# Editing an antibody against RNA pyrophosphohydrolase

An arginine projects from a helix of RNA pyrophosphohydrolase, a bacterial enzyme from the Terrabacteria group, marking a site where charged side chains surround a hydrophobic patch. All structures and binding effects here are calculated, and only experiments could confirm them.

Target: MTVRSSVQALILRERHVLVVVKRDAQGELYVLPGGGQEFGETLEQAVARECREEIGARVRVEGLLTVREFISGHHPTSSEPPGVHVVNHVFACTLLEEPRPGHAGDPDQEGVRWLPLEALPRLRFFPRRLAELLARGLEIPSYLGDVN

Starting antibody Fv: VH: EVQLQESGPSLVKPSQTLSLTCSVTGDSVTNKLWSWIRKFPGNKLEYMGYIYNNGNASYHPSLKSRISITRDTSKNQYYLQLNSVTTEDTATYYCASLKDGVWGAGTTVTVSS VL: DIVLTQSPATLSVTPGDSVSLSCRASQSVIILLHWYQQKSHESPRLLIKYASDLMSGIPSRFSGSGSGTDFTLSINSVETEDFGMYFCQQFESPYITFGGGTKLEIK

Modelled complex:
Amino acid sequence: MTVRSSVQALILRERHVLVVVKRDAQGELYVLPGGGQEFGETLEQAVARECREEIGARVRVEGLLTVREFISGHHPTSSEPPGVHVVNHVFACTLLEEPRPGHAGDPDQEGVRWLPLEALPRLRFFPRRLAELLARGLEIPSYLGDVN
Amino acid sequence: EVQLQESGPSLVKPSQTLSLTCSVTGDSVTNKLWSWIRKFPGNKLEYMGYIYNNGNASYHPSLKSRISITRDTSKNQYYLQLNSVTTEDTATYYCASLKDGVWGAGTTVTVSS
Amino acid sequence: DIVLTQSPATLSVTPGDSVSLSCRASQSVIILLHWYQQKSHESPRLLIKYASDLMSGIPSRFSGSGSGTDFTLSINSVETEDFGMYFCQQFESPYITFGGGTKLEIK
Repeated sequence: MTVRSSVQALILRERHVLVVVKRDAQGELYVLPGGGQEFGETLEQAVARECREEIGARVRVEGLLTVREFISGHHPTSSEPPGVHVVNHVFACTLLEEPRPGHAGDPDQEGVRWLPLEALPRLRFFPRRLAELLARGLEIPSYLGDVN
Repeated sequence: EVQLQESGPSLVKPSQTLSLTCSVTGDSVTNKLWSWIRKFPGNKLEYMGYIYNNGNASYHPSLKSRISITRDTSKNQYYLQLNSVTTEDTATYYCASLKDGVWGAGTTVTVSS
Repeated sequence: DIVLTQSPATLSVTPGDSVSLSCRASQSVIILLHWYQQKSHESPRLLIKYASDLMSGIPSRFSGSGSGTDFTLSINSVETEDFGMYFCQQFESPYITFGGGTKLEIK
């Protein structure tokens, strides 16, 4: 069992947030672009790489916004298996080019969407605490805790 | 409770600028996104644009070359300017907070010689 | 732009009838769809947010359902004050669009 480091990009435009569309047993869900930090890269290099991979776009990394953890055993409604522990670093990022469509199980279907901030709590956007903060325009604490 | 009221001319000549005012009561013009919507004869609704709480505006691309949305925080008002109007711009114009579902009463503007 | 197609364009009914109004989106809007009522000489009135959330003060005979591309506004036992225009509106896109409307009128 290991603690994993990961990154996500918060990309805002016109009071919308750029998300990746995923699917679990309960249907579509939405998360920020991101993924695991690889050996030998800084967090900023990881978030830029993940944006290139997941949304097909270069980004300017503007700075670290917050850190949150996810410990799967503490979240009984999560679809993640037990034994997952991630320290996730969320960076503010600005698009340098338009994101390219991804897919969600279909070769040509969009796996990337823009979602209105105010709707995030009503949608399956994760982490839930960030959805609430973004929707209400509240200041994001530097550490969000163990949140799903 | 938020209330919105449009004001401005009911008749504008072609090629002139249409200028409308929305007076906001019950909330600050800096607290929300405020929109302009118009309803054409035949009941077709068109979103025109909005102004952010920070004063920046966003416009529908079809109007971007001739629309301006601004505000005056001291009067708690926001404004629509639509340049170079034609008879196709004849409509009832509404100010609104679409996310709250609050609309003004509407003001009918006819563009005619 | 996301096109919202409402059907039927006109629905003629007798008070007491139950009706369903359709709104179909050209691409998925998830649940980011609102329903408005507009009576003659009045401003639009928000009935339902997020496809199914009934606004405070709206009679319980109104309900909404659907997700993705297909949405329905239902009125159980239409009352005389319900006649007028009904519009759907999406806000999934920054470029908000409205449906063409359904006129609910007395038969």

Numbering is sequential along each chain. The helical arginine is target Arg122. Each candidate is made from and compared with the template, the best design so far.

## Candidate 1

Q: Heavy-chain Leu33 rests against target Arg15, and light-chain Pro94 against target Glu14 and His16. What do L33G and P94K do together?

A: Predicted binding is greatly reduced, and no reliable complex emerges. Both edits replace nonpolar contact surfaces, but their effects cannot be separated.

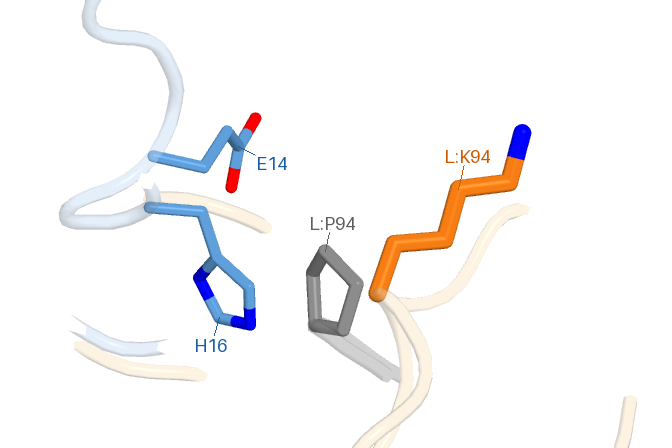
Light-chain P94K overlaid on the earlier pose near Glu14 and His16, with the old side chain gray, the new orange and target residues blue. Here and below, any dashes link polar atoms that lie close in one sampled model; the text goes by what most predictions agree on, which may be fewer bonds.

## Candidate 2

Q: Light-chain Val29 makes no consistent target contact. What happens with V29S?

A: The predicted loss is large, leaving the binding position uncertain. Valine may support the shape of CDR-L1, whose next residues meet the target.

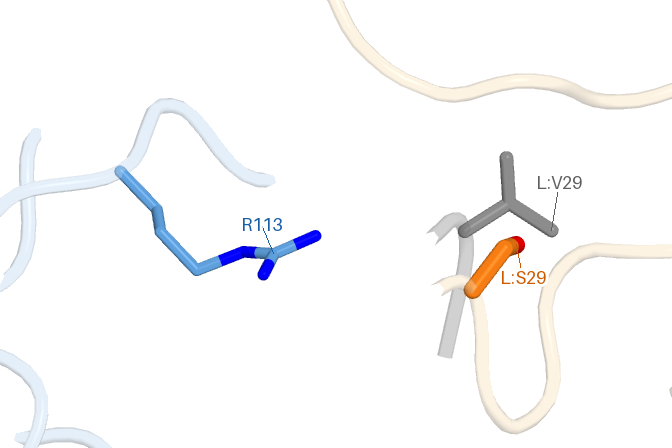
Light-chain V29S overlaid on the earlier pose near target Arg113.

## Candidate 3

Q: Heavy-chain Asn54 in CDR-H2 has no lasting target contact. How does N54D fare?

A: Predicted binding is greatly improved, making this the template. Asp54 also lacks steady contact, while heavy-chain Tyr52 gains a hydrogen bond to target Arg15 and heavy-chain Leu33 leaves that arginine. Negative charge may suit the arginine-rich surface, though direct contacts do not explain the gain.

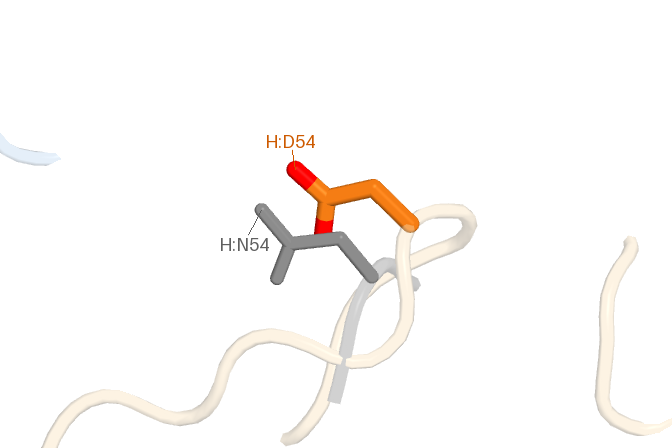
Heavy-chain N54D, with no target residue close enough to draw.

## Candidate 4

Q: Light-chain Asp53 forms a salt bridge with target Arg122. What follows from D53N?

A: This is a much poorer predicted binder, without a dependable pose. Asparagine is similar in size but neutral, so the charge probably matters.

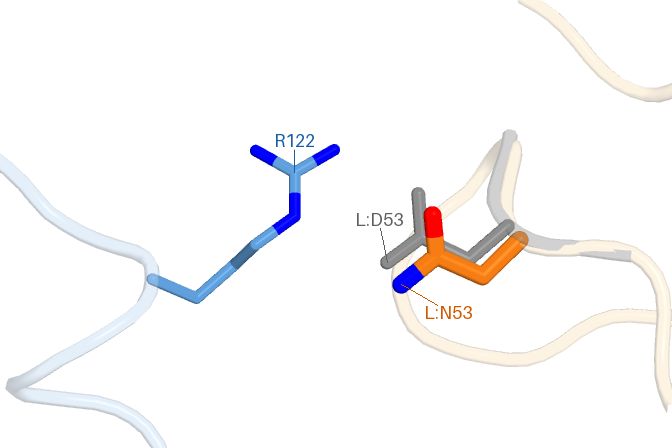
Light-chain D53N overlaid on the earlier pose near target Arg122.

## Candidate 5

Q: Light-chain Ser52 grazes target Arg122. What does S52D change?

A: Predicted binding falls sharply. Aspartate still only brushes Arg122. Light-chain Ile31 and Leu32 lose packing against target Arg122 and Leu123, respectively, and heavy-chain Tyr52 loses its hydrogen bond. A second acid beside light-chain Asp53 may unsettle the fit.

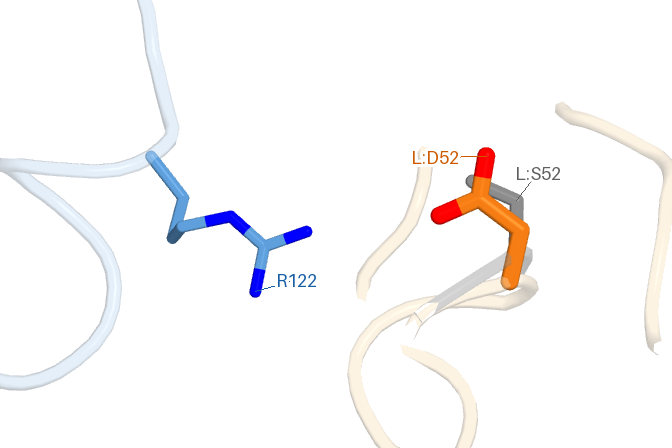
Light-chain S52D beside target Arg122.

## Candidate 6

Q: Heavy-chain Tyr52 packs and hydrogen-bonds with target Arg15, while the backbone of light-chain Ser28 hydrogen-bonds to target Arg113. What about Y52F with S28E?

A: The pair brings a predicted loss. Phe52 still lies against Arg15, joined by heavy-chain Tyr50, but lacks the bonding hydroxyl. Glu28 only skims Arg113. Either missing bond could contribute.

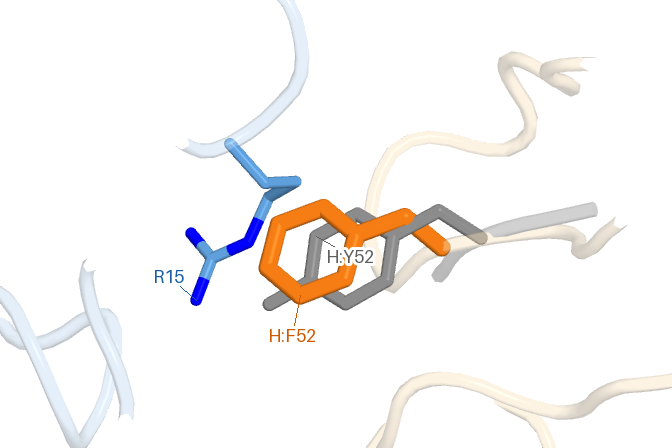
Heavy-chain Y52F beside target Arg15.

## Candidate 7

Q: Heavy-chain Lys99 in CDR-H3 lightly touches target Glu118. What does K99I do?

A: Predicted binding is improved, and the edit joins the template. Isoleucine packs against Glu118, perhaps fitting its carbon stem better than flexible lysine does. The gain comes despite lost hydrogen bonds from heavy-chain Tyr52 and Ser58 to target Arg15 and Glu14, respectively.

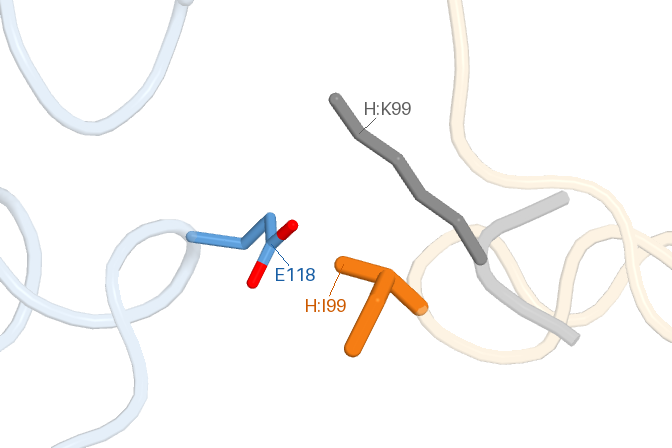
Heavy-chain K99I beside target Glu118.

## Candidate 8

Q: Light-chain Glu92 makes a salt bridge with target Arg113 and a backbone hydrogen bond to target His16; light-chain Tyr95 hydrogen-bonds to target Glu14. How do E92H and Y95R fare?

A: This better predicted binder becomes the template. His92 keeps the backbone bond and hydrogen-bonds to Arg113, Arg95 finds no steady partner, and heavy-chain Tyr52 regains its bond to target Arg15. Histidine appears an adequate partner for Arg113, but neither edit can be credited alone.

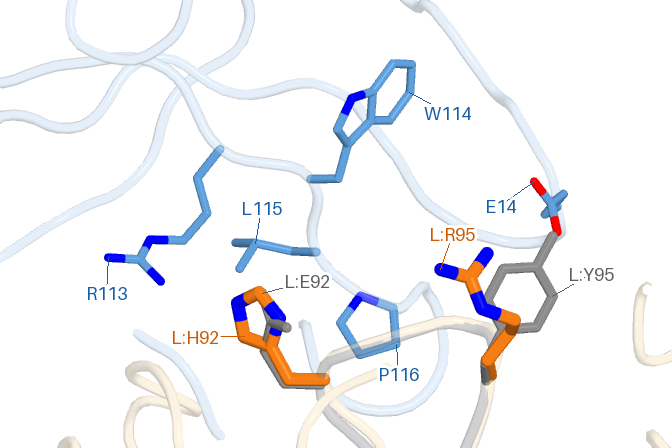
Light-chain E92H and Y95R near target Glu14, Arg113 and Pro116.

## Candidate 9

Q: Heavy-chain Asn53 has no regular target contact. What is the effect of N53D?

A: Predicted binding is reduced. Asp53 forms a salt bridge with target Arg15, while heavy-chain Tyr52 loses its bond there. The new pairing may not repay the cost of shedding water and sitting beside heavy-chain Asp54.

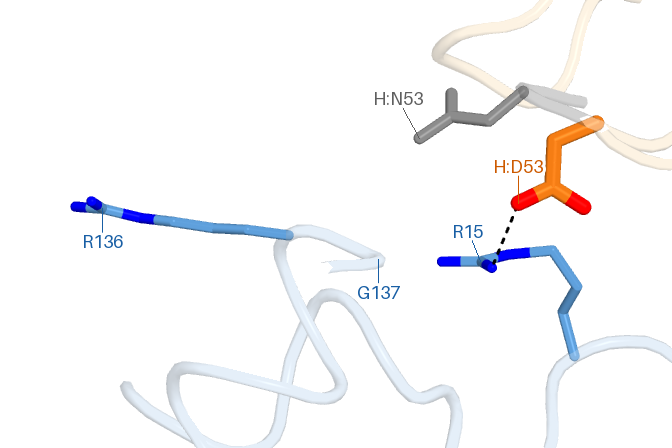
Heavy-chain N53D near target Arg15, Arg136 and Gly137.

## Candidate 10

Q: Light-chain Pro94 nestles against target Glu14 and His16. What happens with P94L?

A: A large predicted loss follows. Leucine retains only the His16 contact. Proline's compact ring probably both fits this spot and shapes CDR-L3.

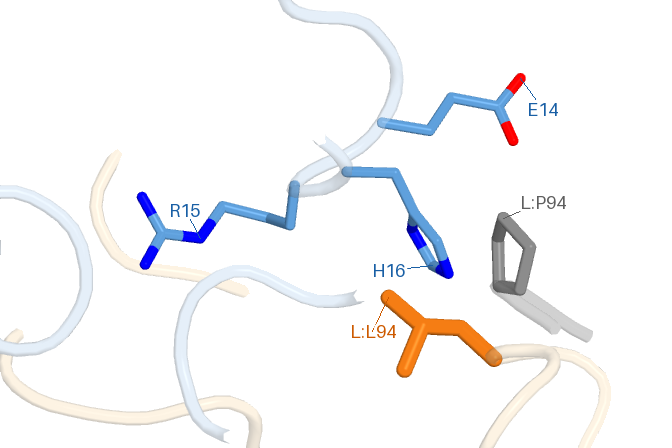
Light-chain P94L near target Glu14, Arg15 and His16.

## Candidate 11

Q: Light-chain Ser28 now just brushes target Arg113. What does S28E do alone?

A: Predicted binding is essentially unchanged, so the template stays. Glutamate remains peripheral, and heavy-chain Tyr52 and light-chain His92 lose their hydrogen bonds to target Arg15 and Arg113, respectively. This points toward Y52F in candidate 6's predicted loss, although the templates differ.

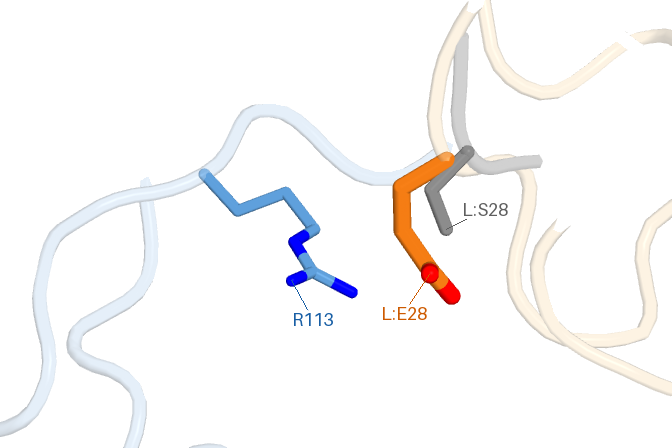
Light-chain S28E beside target Arg113.

## Candidate 12

Q: Light-chain Ser93 makes glancing contact with target His16. How does S93L fare?

A: Predicted binding drops steeply, and the antibody cannot be placed reliably. Leucine may be too bulky between light-chain His92 and Pro94.

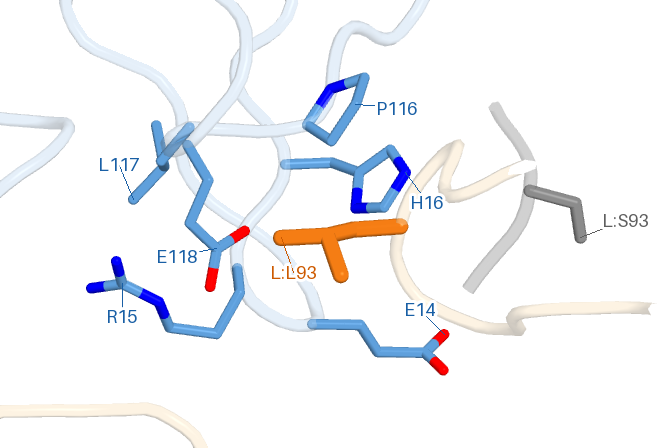
Light-chain S93L overlaid on the earlier pose near target His16, Pro116 and Glu118.

## Candidate 13

Q: Light-chain His92 hydrogen-bonds to target Arg113 and, through its backbone, to target His16. What follows from H92V?

A: The result is a far poorer predicted binder. The His16 bond survives, and the backbone of light-chain Ser28 now bonds to Arg113. Unlike glutamate or histidine, valine offers that arginine no polar side chain, a likely cause.

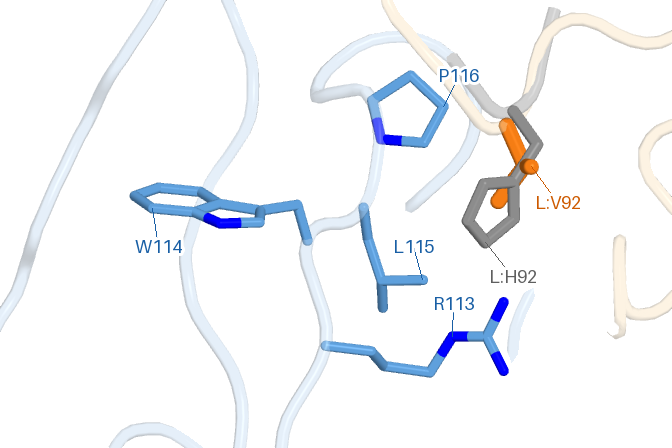
Light-chain H92V near target Arg113, Leu115 and Pro116.

## Candidate 14

Q: Light-chain Ile30 lies against target Tyr30 and Arg113. What does I30D change?

A: Predicted binding is reduced. Aspartate hydrogen-bonds to Tyr30 and packs with it and target Leu123, but leaves Arg113. Light-chain His92 gains contact with target Leu115, while light-chain Ile31 and Phe91 lose target Leu123 and Pro116, respectively, and heavy-chain Tyr52 loses its hydrogen bond. Charge probably suits this partly hydrophobic spot poorly.

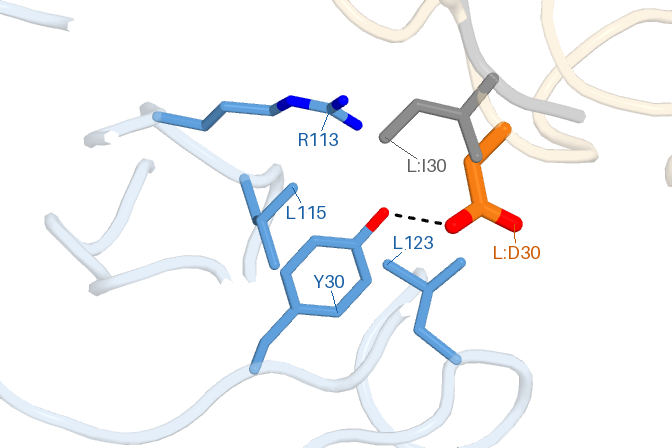
Light-chain I30D among target Tyr30, Arg113, Leu115 and Leu123.

## Candidate 15

Q: With light-chain Ile30 still against target Tyr30 and Arg113, what does I30Y do?

A: It causes a large predicted loss. Tyrosine packs and hydrogen-bonds with Arg113 but drops the contact with target Tyr30. Light-chain His92 loses its Arg113 bond and light-chain Leu32 leaves target Ala119, although heavy-chain Asn53 gains a bond to the backbone of target Arg136. The larger ring may shift the interface.

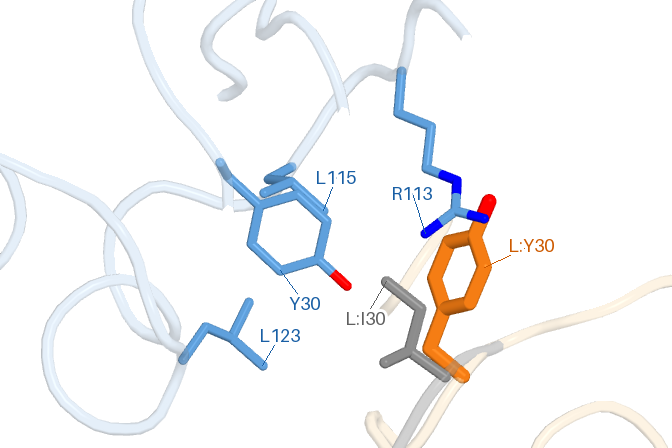
Light-chain I30Y among target Tyr30, Arg113, Leu115 and Leu123.

## What the target wants

Candidate 8 is the best design overall, carrying heavy-chain N54D and K99I with light-chain E92H and Y95R. Its modelled interface is confident, and its predicted binding is greatly improved over the start.

Final sequence: VH: EVQLQESGPSLVKPSQTLSLTCSVTGDSVTNKLWSWIRKFPGNKLEYMGYIYNDGNASYHPSLKSRISITRDTSKNQYYLQLNSVTTEDTATYYCASLIDGVWGAGTTVTVSS VL: DIVLTQSPATLSVTPGDSVSLSCRASQSVIILLHWYQQKSHESPRLLIKYASDLMSGIPSRFSGSGSGTDFTLSINSVETEDFGMYFCQQFHSPRITFGGGTKLEIK

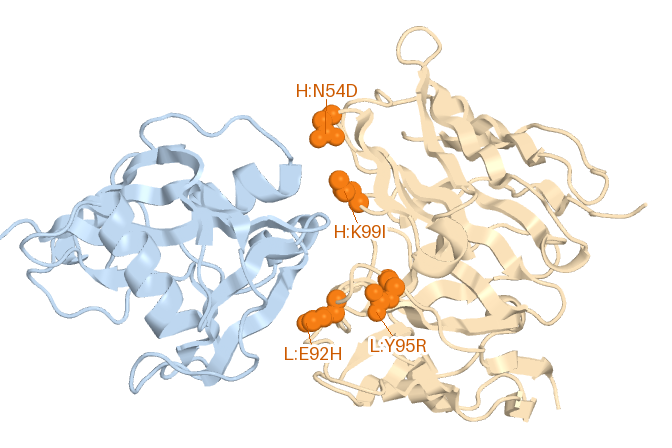
The final complex, with the target pale blue, the binder pale orange and side chains differing from the start as orange spheres.

In the light chain, the predictions favor an acid at position 53 for target Arg122, a polar side chain at 92 for target Arg113, proline at 94 against target Glu14 and His16, and a branched hydrophobic residue at 30. Light-chain Ile31, Leu32, Tyr50 and Phe91 cover the patch around target Pro116, Ala119 and Leu123, though none is tested by an edit.

In the heavy chain, they favor isoleucine at 99 against target Glu118 and aspartate at 54, while Tyr50 and Tyr52 supply aromatic packing for target Arg15.

They disfavor extra bulk at light-chain 30 and 93, serine in place of light-chain Val29, and acids added simply because an arginine is near, as at light-chain 30 and 52 or heavy-chain 53.